Client: Which surface of the target, the bacterial small ribosomal subunit protein bS6, does this antibody Fv cover?

Consultant: Mostly the exposed side of a helix, along with the neighbouring strand, part of a second helix and nearby loops. The patch mixes acidic side chains with small nonpolar areas. All structures and effects discussed here come from computation, and none from experiment.

Client: The target sequence is: MPLYEHVMIARQDLSNTQAEGLIEHFGTVLSDNGGKLVDHEYWGVKTMAYKINKNRKGHYAFLRSDAPAPAVHEMERLMRLHDDVMRVLTIKVDEHAELPSVQMQKREERGDRRERR

The starting antibody is: VH: QVQLVQSGGGVVQPRRSLRLSCAASGFTFSDYAMHWVRQAPGKGLEWVAVIYFVTGKKYYADSVKGRFTVSRDNSKNTLYLQMNSLRAEDTSVYYCARLGISLDSESGTLIYKMTWGQGTLVTVSS VL: QPVLTQPPSASGSPGQRVTISCSGSSSVYFDDSGNWYQQLPGTAPKLLIYSASNRASGVPDRFSGSKSGTSASLAISGLQSEDEAVYYCAASDRSLFVARVFGGGTKLTVL

Backbone model:
Amino acid sequence: MPLYEHVMIARQDLSNTQAEGLIEHFGTVLSDNGGKLVDHEYWGVKTMAYKINKNRKGHYAFLRSDAPAPAVHEMERLMRLHDDVMRVLTIKVDEHAELPSVQMQKREERGDRRERR
Amino acid sequence: QVQLVQSGGGVVQPRRSLRLSCAASGFTFSDYAMHWVRQAPGKGLEWVAVIYFVTGKKYYADSVKGRFTVSRDNSKNTLYLQMNSLRAEDTSVYYCARLGISLDSESGTLIYKMTWGQGTLVTVSS
Amino acid sequence: QPVLTQPPSASGSPGQRVTISCSGSSSVYFDDSGNWYQQLPGTAPKLLIYSASNRASGVPDRFSGSKSGTSASLAISGLQSEDEAVYYCAASDRSLFVARVFGGGTKLTVL
């Protein structure tokens, strides 16, 4: 099946528990619609490059999927409709990168990481 | 066809321990959160615990926190509930369950469907 | 923890219509997540209604569901003796999106 990588950005006013619950929710949607959520990284609350609905920050989740295009399109549609999801970005890839990502490996050491976004 | 087959129940004295098992088949077990729900005699359904599949997080009802532990073995397609420090009020039929969230393409809505095991009676009495 | 409240009992005569209410706290939502279950004695619950108003496969059309805000209703028309069961509402809330909240159940007696 095709491979995808996703970034989901959720409202900053959610708790970490709620943000992780959204990841679980959309992973379940993917599983039940013919796809597989292969892996994830929860990046925490990060500053966005621009405001969305007066928010400058959001909960960033990196998701890796192995799923048919219809299942991915449906998950994206549901994410866009969800009151707590501000943005989703999806890229089709030839292979998934290894985890942990470079982002996670350097997370605590990169105080200026937000400035590059 | 999703099937959940439970085992491990019985009669046990207060403050003792018991482990419940739930063997899954008919779906990719590692791709779903798994739940425990219980029903005391003559009472309603009470959600007990969930173990997530994406994040691996575990959450519990307040009535069982610190005493019960949910776990899973994906290589055996088996869900467990370790019940420690058992009390009389823990007497219930325990159900394992899988939550599915599928799209109804005709209505454009989601189908939330809990699929249940057959239930396992746990009786805590002195 | 969020709460779903149902009447503990309901009754009706054969052929009549019965409604069972379910009201939730403000964080509960039924639109996409609302279920109704039927439970016969000694068995696991069976799904009747999903997304608050859609019948599950094989459920007779005399079962219907509706919603308003954080409340839901199950209606059973043309009541039959085999409808005697306990009925549960269930839904999700924002605190644990995949965890389910259940009502206390309504025991329906067919007179």

Numbering runs sequentially along each chain. HC marks heavy-chain residues, LC marks light-chain residues, and unmarked residues are the target's. Each trial is compared with the template, the best design so far. What happens with HC G108→L?

Consultant: It is predicted to impair binding severely. This CDR-H3 position only grazes target R77, whether glycine or leucine. Elsewhere, HC A33 and HC F53 lose their packing against E24, while HC T55 gains hydrogen bonds to it. The local contacts do not explain so large a loss; perhaps the loop needs glycine's flexibility.

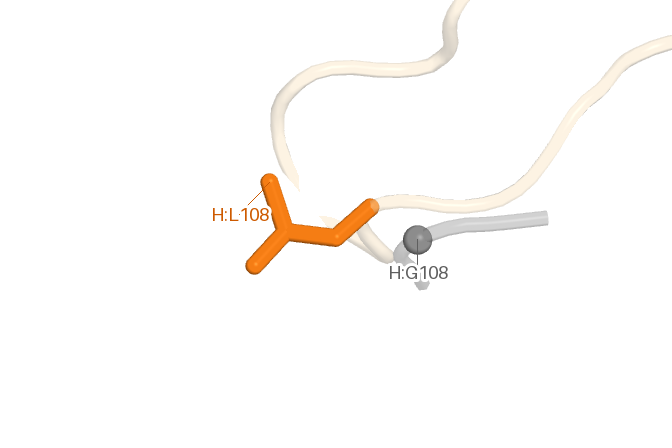
HC G108→L, with the old side chain gray and the new one orange; target residues, blue in these close-ups, are too distant to be drawn here. In every panel, a dashed line is a polar contact in that particular model; the discussion ignores those that don't recur across predictions.

Client: What about HC Y52→L + HC K57→Q + HC Y112→F?

Consultant: Together they are predicted to impair binding greatly. In the template, HC Y52 of CDR-H2 rests on target G21 and E24, HC K57 brushes E20, and HC Y112 of CDR-H3 lies against H25. The swaps remove a ring, a positive charge and a hydroxyl, respectively. The variant has no reliable placement on the target, so the loss cannot be traced to any one of them.

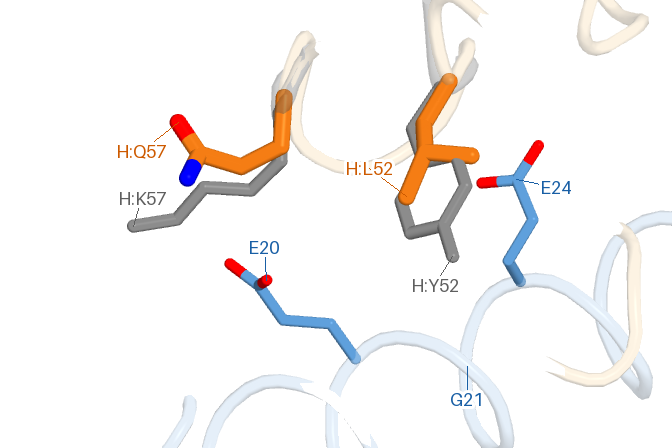
HC Y52→L and HC K57→Q, with target E20, G21 and E24.

Client: How does LC R94→N fare?

Consultant: The prediction is that it impairs binding. This CDR-L3 arginine forms a salt bridge with target D84 and a backbone hydrogen bond with Q18, although it sits near the like charge of R11. The shorter, neutral asparagine keeps no steady contact, and HC S102 also loses its backbone hydrogen bond to D32. Arginine's reach and charge seem to be worth more than any repulsion from R11 costs.

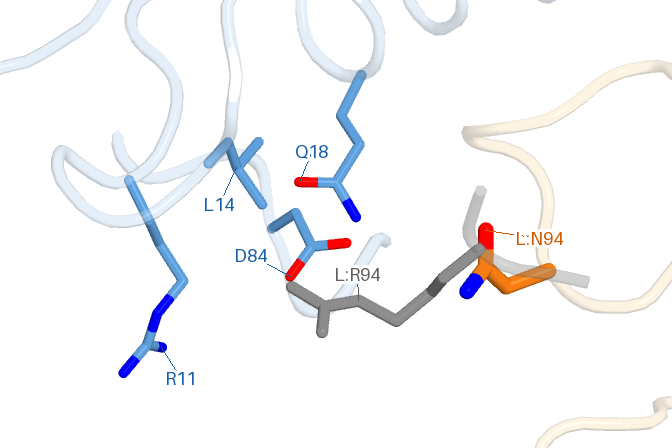
LC R94→N, with target R11, L14, Q18 and D84.

Client: And HC Y59→V + HC L99→I + HC S102→I?

Consultant: That set is predicted to impair binding. In CDR-H2, HC Y59 leans on target T17, a contact the smaller valine does not keep. In CDR-H3, HC 99 scarcely meets T28 with either side chain. Isoleucine at HC 102 still touches D32 but lacks the backbone hydrogen bond seen with serine, and the salt bridge from HC R98 to D32 disappears. A weaker polar hold on D32 is a plausible cause, though the swaps are not separated.

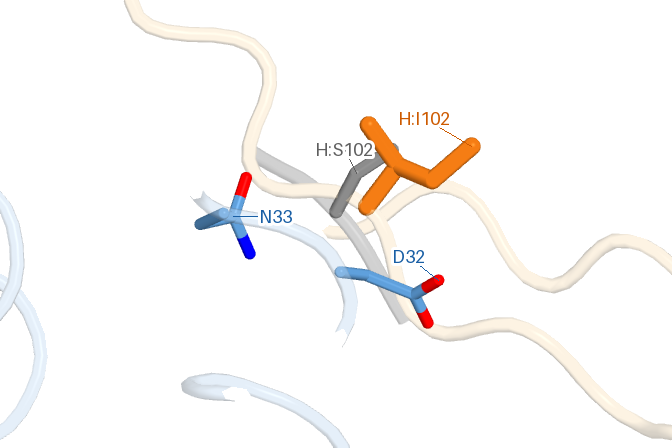
HC S102→I, with target D32 and N33.

Client: What does HC A33→M + HC L103→M do?

Consultant: This pair is expected to impair binding. Methionine at HC 33, in CDR-H1, sits against target E24 as alanine does. At HC 103, in CDR-H3, it keeps leucine's contact with E74, but the backbone hydrogen bond to N33 goes. So do the HC R98 salt bridge and the contacts of LC F97 with G21 and LC V98 with E24. Such scattered losses suggest that one or both long side chains shift how the antibody sits.

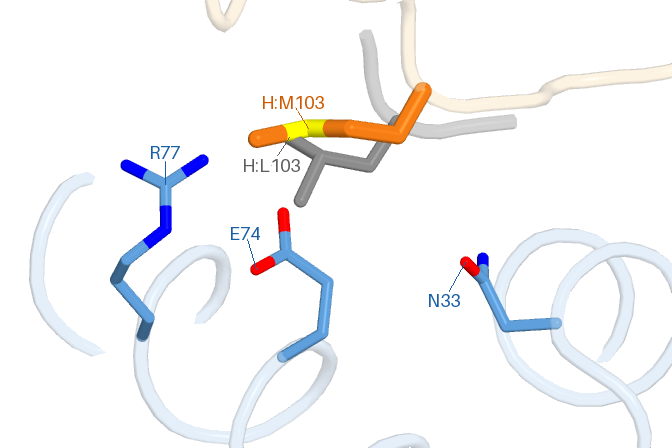
HC L103→M, with target N33, E74 and R77.

Client: What is the outcome of HC Y52→W + HC R98→N + LC R94→Y?

Consultant: They are predicted to impair binding drastically. No dependable pose emerges, so only the old contacts can guide us. The arginines form salt bridges, HC R98 with target D32 and LC R94 with D84, and neither replacement is charged. Tryptophan also adds bulk where HC Y52 meets G21 and E24. Losing both charge pairs could well matter, but the individual shares are unknown.

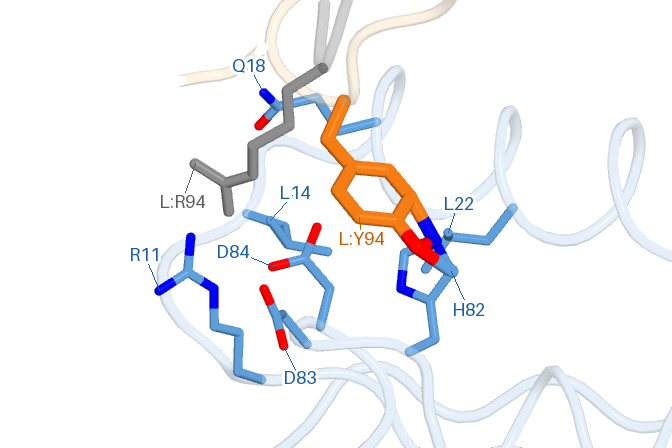
LC R94→Y, with target R11, L14, Q18, L22, H82, D83 and D84.

Client: How about LC A52→G + LC F97→Y?

Consultant: The pair is predicted to improve binding, and it becomes the template. LC 52, in CDR-L2, has no stable contact before or after. In CDR-L3, tyrosine keeps the phenylalanine ring's fit against target Q18, G21, L22 and H82, and adds a hydrogen bond to D84. A hydroxyl suits a nonpolar patch with a carboxylate at its rim. That is the likelier source of the gain, although a contribution from the glycine cannot be excluded.

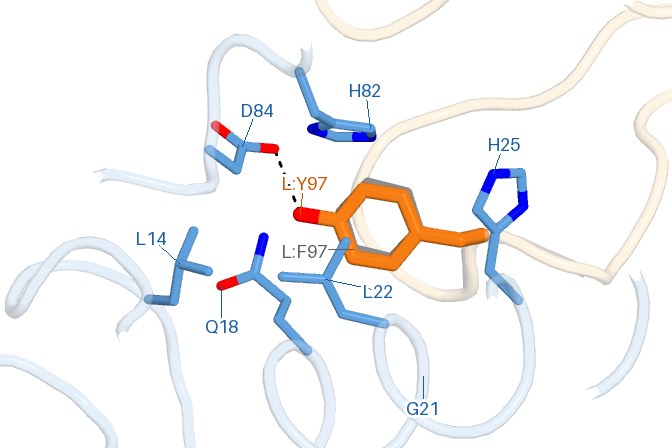
LC F97→Y, with target L14, Q18, G21, L22, H25, H82 and D84.

Client: What comes of HC L103→I?

Consultant: By itself, this swap is predicted to improve binding, so it joins the template. Leucine touches target E74 and makes a backbone hydrogen bond with N33. Isoleucine lacks that bond in this model but nestles against N33, E74 and L78, spanning the gap between the helices. Leucine, isoleucine and methionine are all nonpolar and similar in size, so the advantage probably lies in shape, with isoleucine branching closest to the backbone.

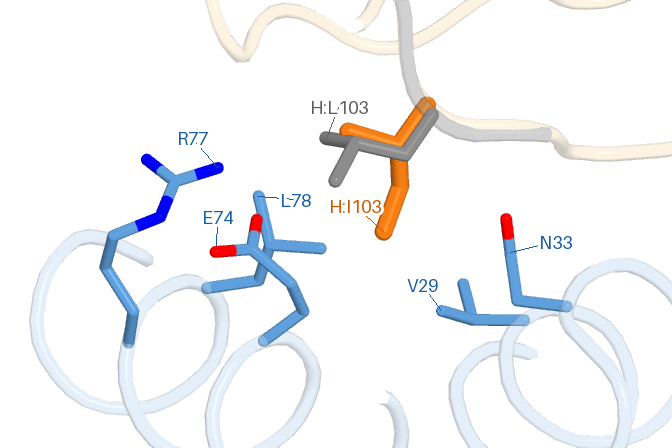
HC L103→I, with target V29, N33, E74, R77 and L78.

Client: And HC Y52→H + HC I101→W + LC Y97→F?

Consultant: Here the swaps are predicted to impair binding sharply. In the template, HC I101 of CDR-H3 lies on target H25, T28 and V29, with backbone hydrogen bonds to D32 and N33. Tryptophan may be too large there. Phenylalanine at LC 97 also lacks the hydroxyl for D84, and histidine puts a smaller, more polar ring over G21 and E24. With no trustworthy pose for the variant, these remain possibilities.

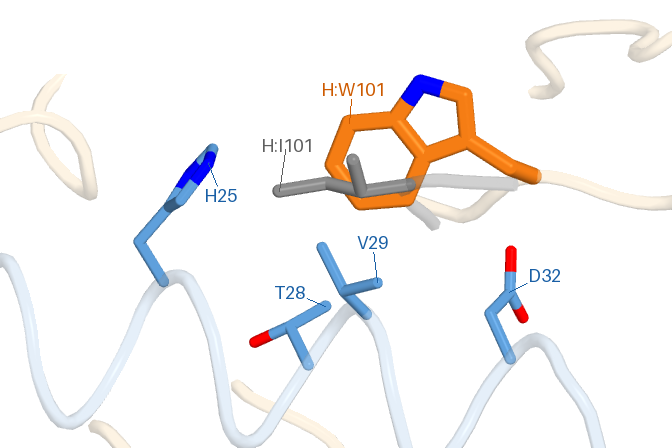
HC I101→W, with the variant laid onto the earlier design's pose, and target H25, T28, V29 and D32.

Client: What happens with HC F53→I + HC V54→I?

Consultant: These CDR-H2 swaps are predicted to impair binding heavily. The ring of HC F53 covers target E24, G27 and T28, whereas isoleucine retains only the backbone hydrogen bond to E24. At HC 54, isoleucine keeps valine's contacts with I23, E24, L37 and H40 and also reaches G27. HC Y32 loses its contact with T28. A glycine leaves a flat spot on a helix that suits an aromatic ring, so losing the phenylalanine is the more likely cause, though it is not tested alone.

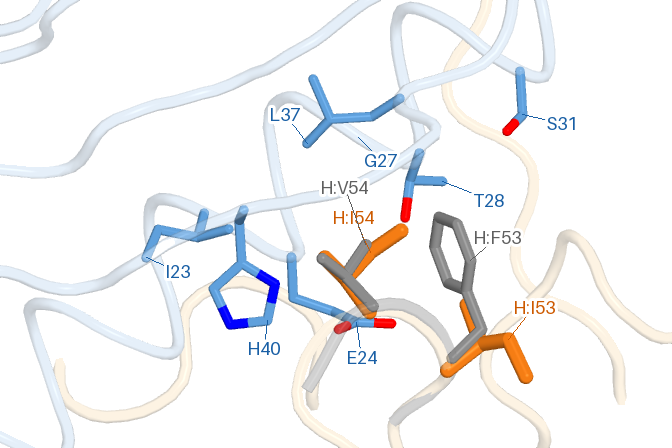
HC F53→I and HC V54→I, with target I23, E24, G27, T28, S31, L37 and H40.

Client: What about HC V54→Q + HC S102→R + LC S33→D?

Consultant: The combination is predicted to improve binding, and all three swaps enter the template. Glutamine at HC 54 gives up valine's packing on target I23 and E24, but stays against L37 and H40 and hydrogen bonds to H40 and the L37 backbone. An amide suits such an exposed strand edge. Arginine at HC 102 keeps the backbone hydrogen bond with D32 and adds further hydrogen bonding and a salt bridge there. LC 33, in CDR-L1, makes no lasting contact either way, though nearby LC Y29 now engages D83. Any of these changes could contribute.

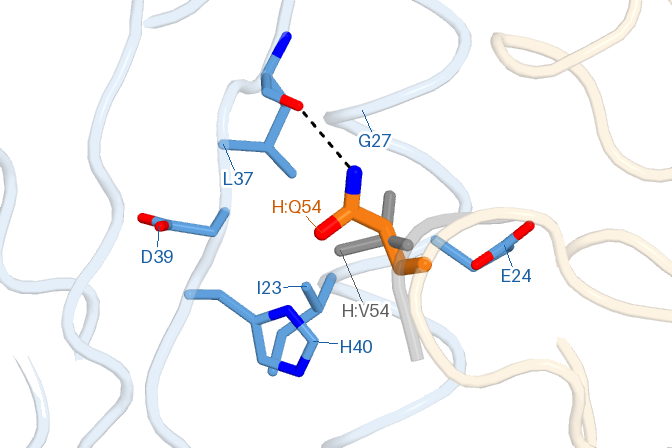
HC V54→Q, with target I23, E24, G27, L37, D39 and H40.

Client: How does HC Y52→L fare on its own?

Consultant: Predicted binding is essentially unchanged, and the template keeps tyrosine. Leucine holds on to target E24 and lets go of G21, so the ring appears dispensable. This suggests that the earlier loss involving this swap owes more to HC K57→Q, HC Y112→F or the combination, although the template differs between those trials.

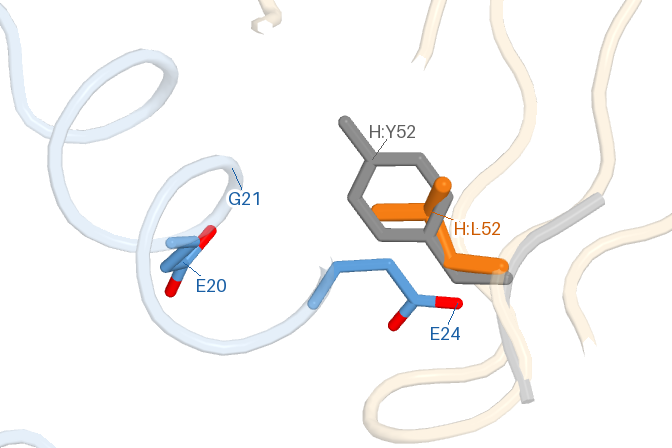
HC Y52→L, with target E20, G21 and E24.

Client: And HC A33→S + HC Y52→M + HC R102→S?

Consultant: They are predicted to leave binding about the same, so none is carried forward. Serine at HC 33 only skims target E24, and methionine at HC 52 keeps E24 but loses G21. Serine at HC 102 gives up the salt bridge while retaining a backbone hydrogen bond to D32. That salt bridge therefore seems optional, unless new contacts, such as those of HC T55 with E20 and E24, compensate.

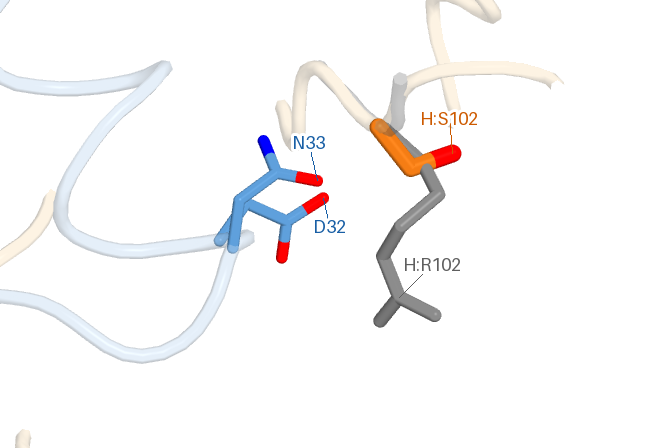
HC R102→S, with target D32 and N33.

Client: What does HC Y32→F do?

Consultant: It makes little difference to predicted binding, and the template stands. Phenylalanine preserves this CDR-H1 ring's packing on target T28, S31 and D32, but loses the hydrogen bonds to D32 and the S31 backbone. The hydroxyl apparently adds little, perhaps because water can satisfy those groups and the heavy-chain arginines already engage D32.

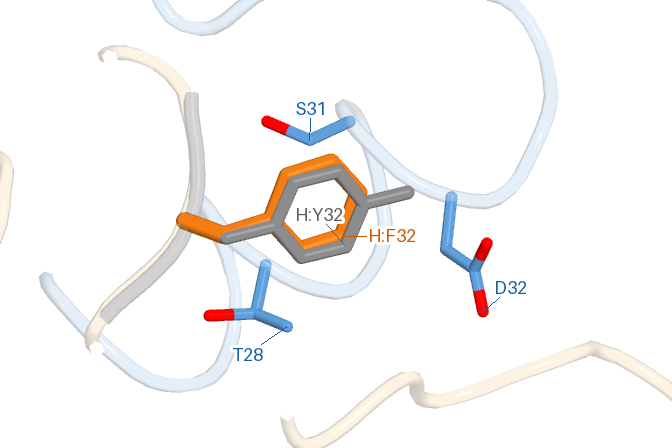
HC Y32→F, with target T28, S31 and D32.

Client: Which design comes out best overall?

Consultant: The one carrying HC V54→Q + HC S102→R + HC L103→I + LC S33→D + LC A52→G + LC F97→Y. It is predicted to bind far better than the starting antibody, with a confidently modelled interface.

Its sequence is: VH: QVQLVQSGGGVVQPRRSLRLSCAASGFTFSDYAMHWVRQAPGKGLEWVAVIYFQTGKKYYADSVKGRFTVSRDNSKNTLYLQMNSLRAEDTSVYYCARLGIRIDSESGTLIYKMTWGQGTLVTVSS VL: QPVLTQPPSASGSPGQRVTISCSGSSSVYFDDDGNWYQQLPGTAPKLLIYSGSNRASGVPDRFSGSKSGTSASLAISGLQSEDEAVYYCAASDRSLYVARVFGGGTKLTVL

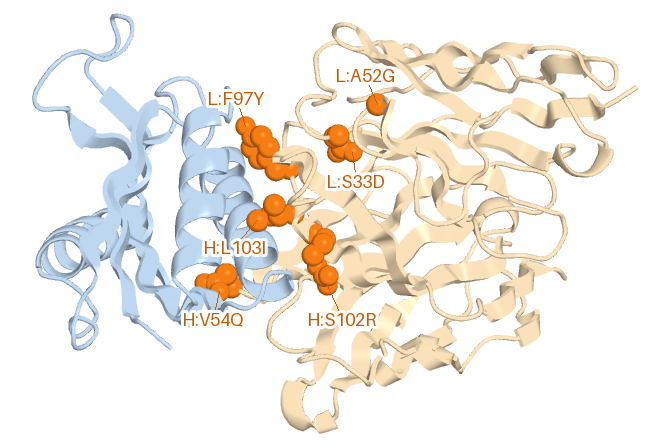
The final complex, with the target pale blue, the binder pale orange and side chains that differ from the start shown as orange spheres.

Client: So what does this target want from a binder?

Consultant: The predictions favor close packing along the main helix, flanked by partners for the acidic residues. The best-isolated preferences are isoleucine at HC 103, against target N33, E74 and L78; arginine at LC 94, paired with D84; and glycine over leucine at HC 108.

Grouped swaps give more tentative support to phenylalanine at HC 53 over G27 and T28, isoleucine at HC 101 on H25 and V29, and arginine at HC 98 for D32. They also favor tyrosine at LC 97, reaching D84, and glutamine at HC 54, by L37 and H40. There is latitude for leucine or methionine at HC 52, phenylalanine at HC 32, and serine or arginine at HC 102.

The predictions argue against neutralizing the arginines at LC 94 and HC 98, giving up the HC 53 ring, or adding bulk at HC 101 and HC 108.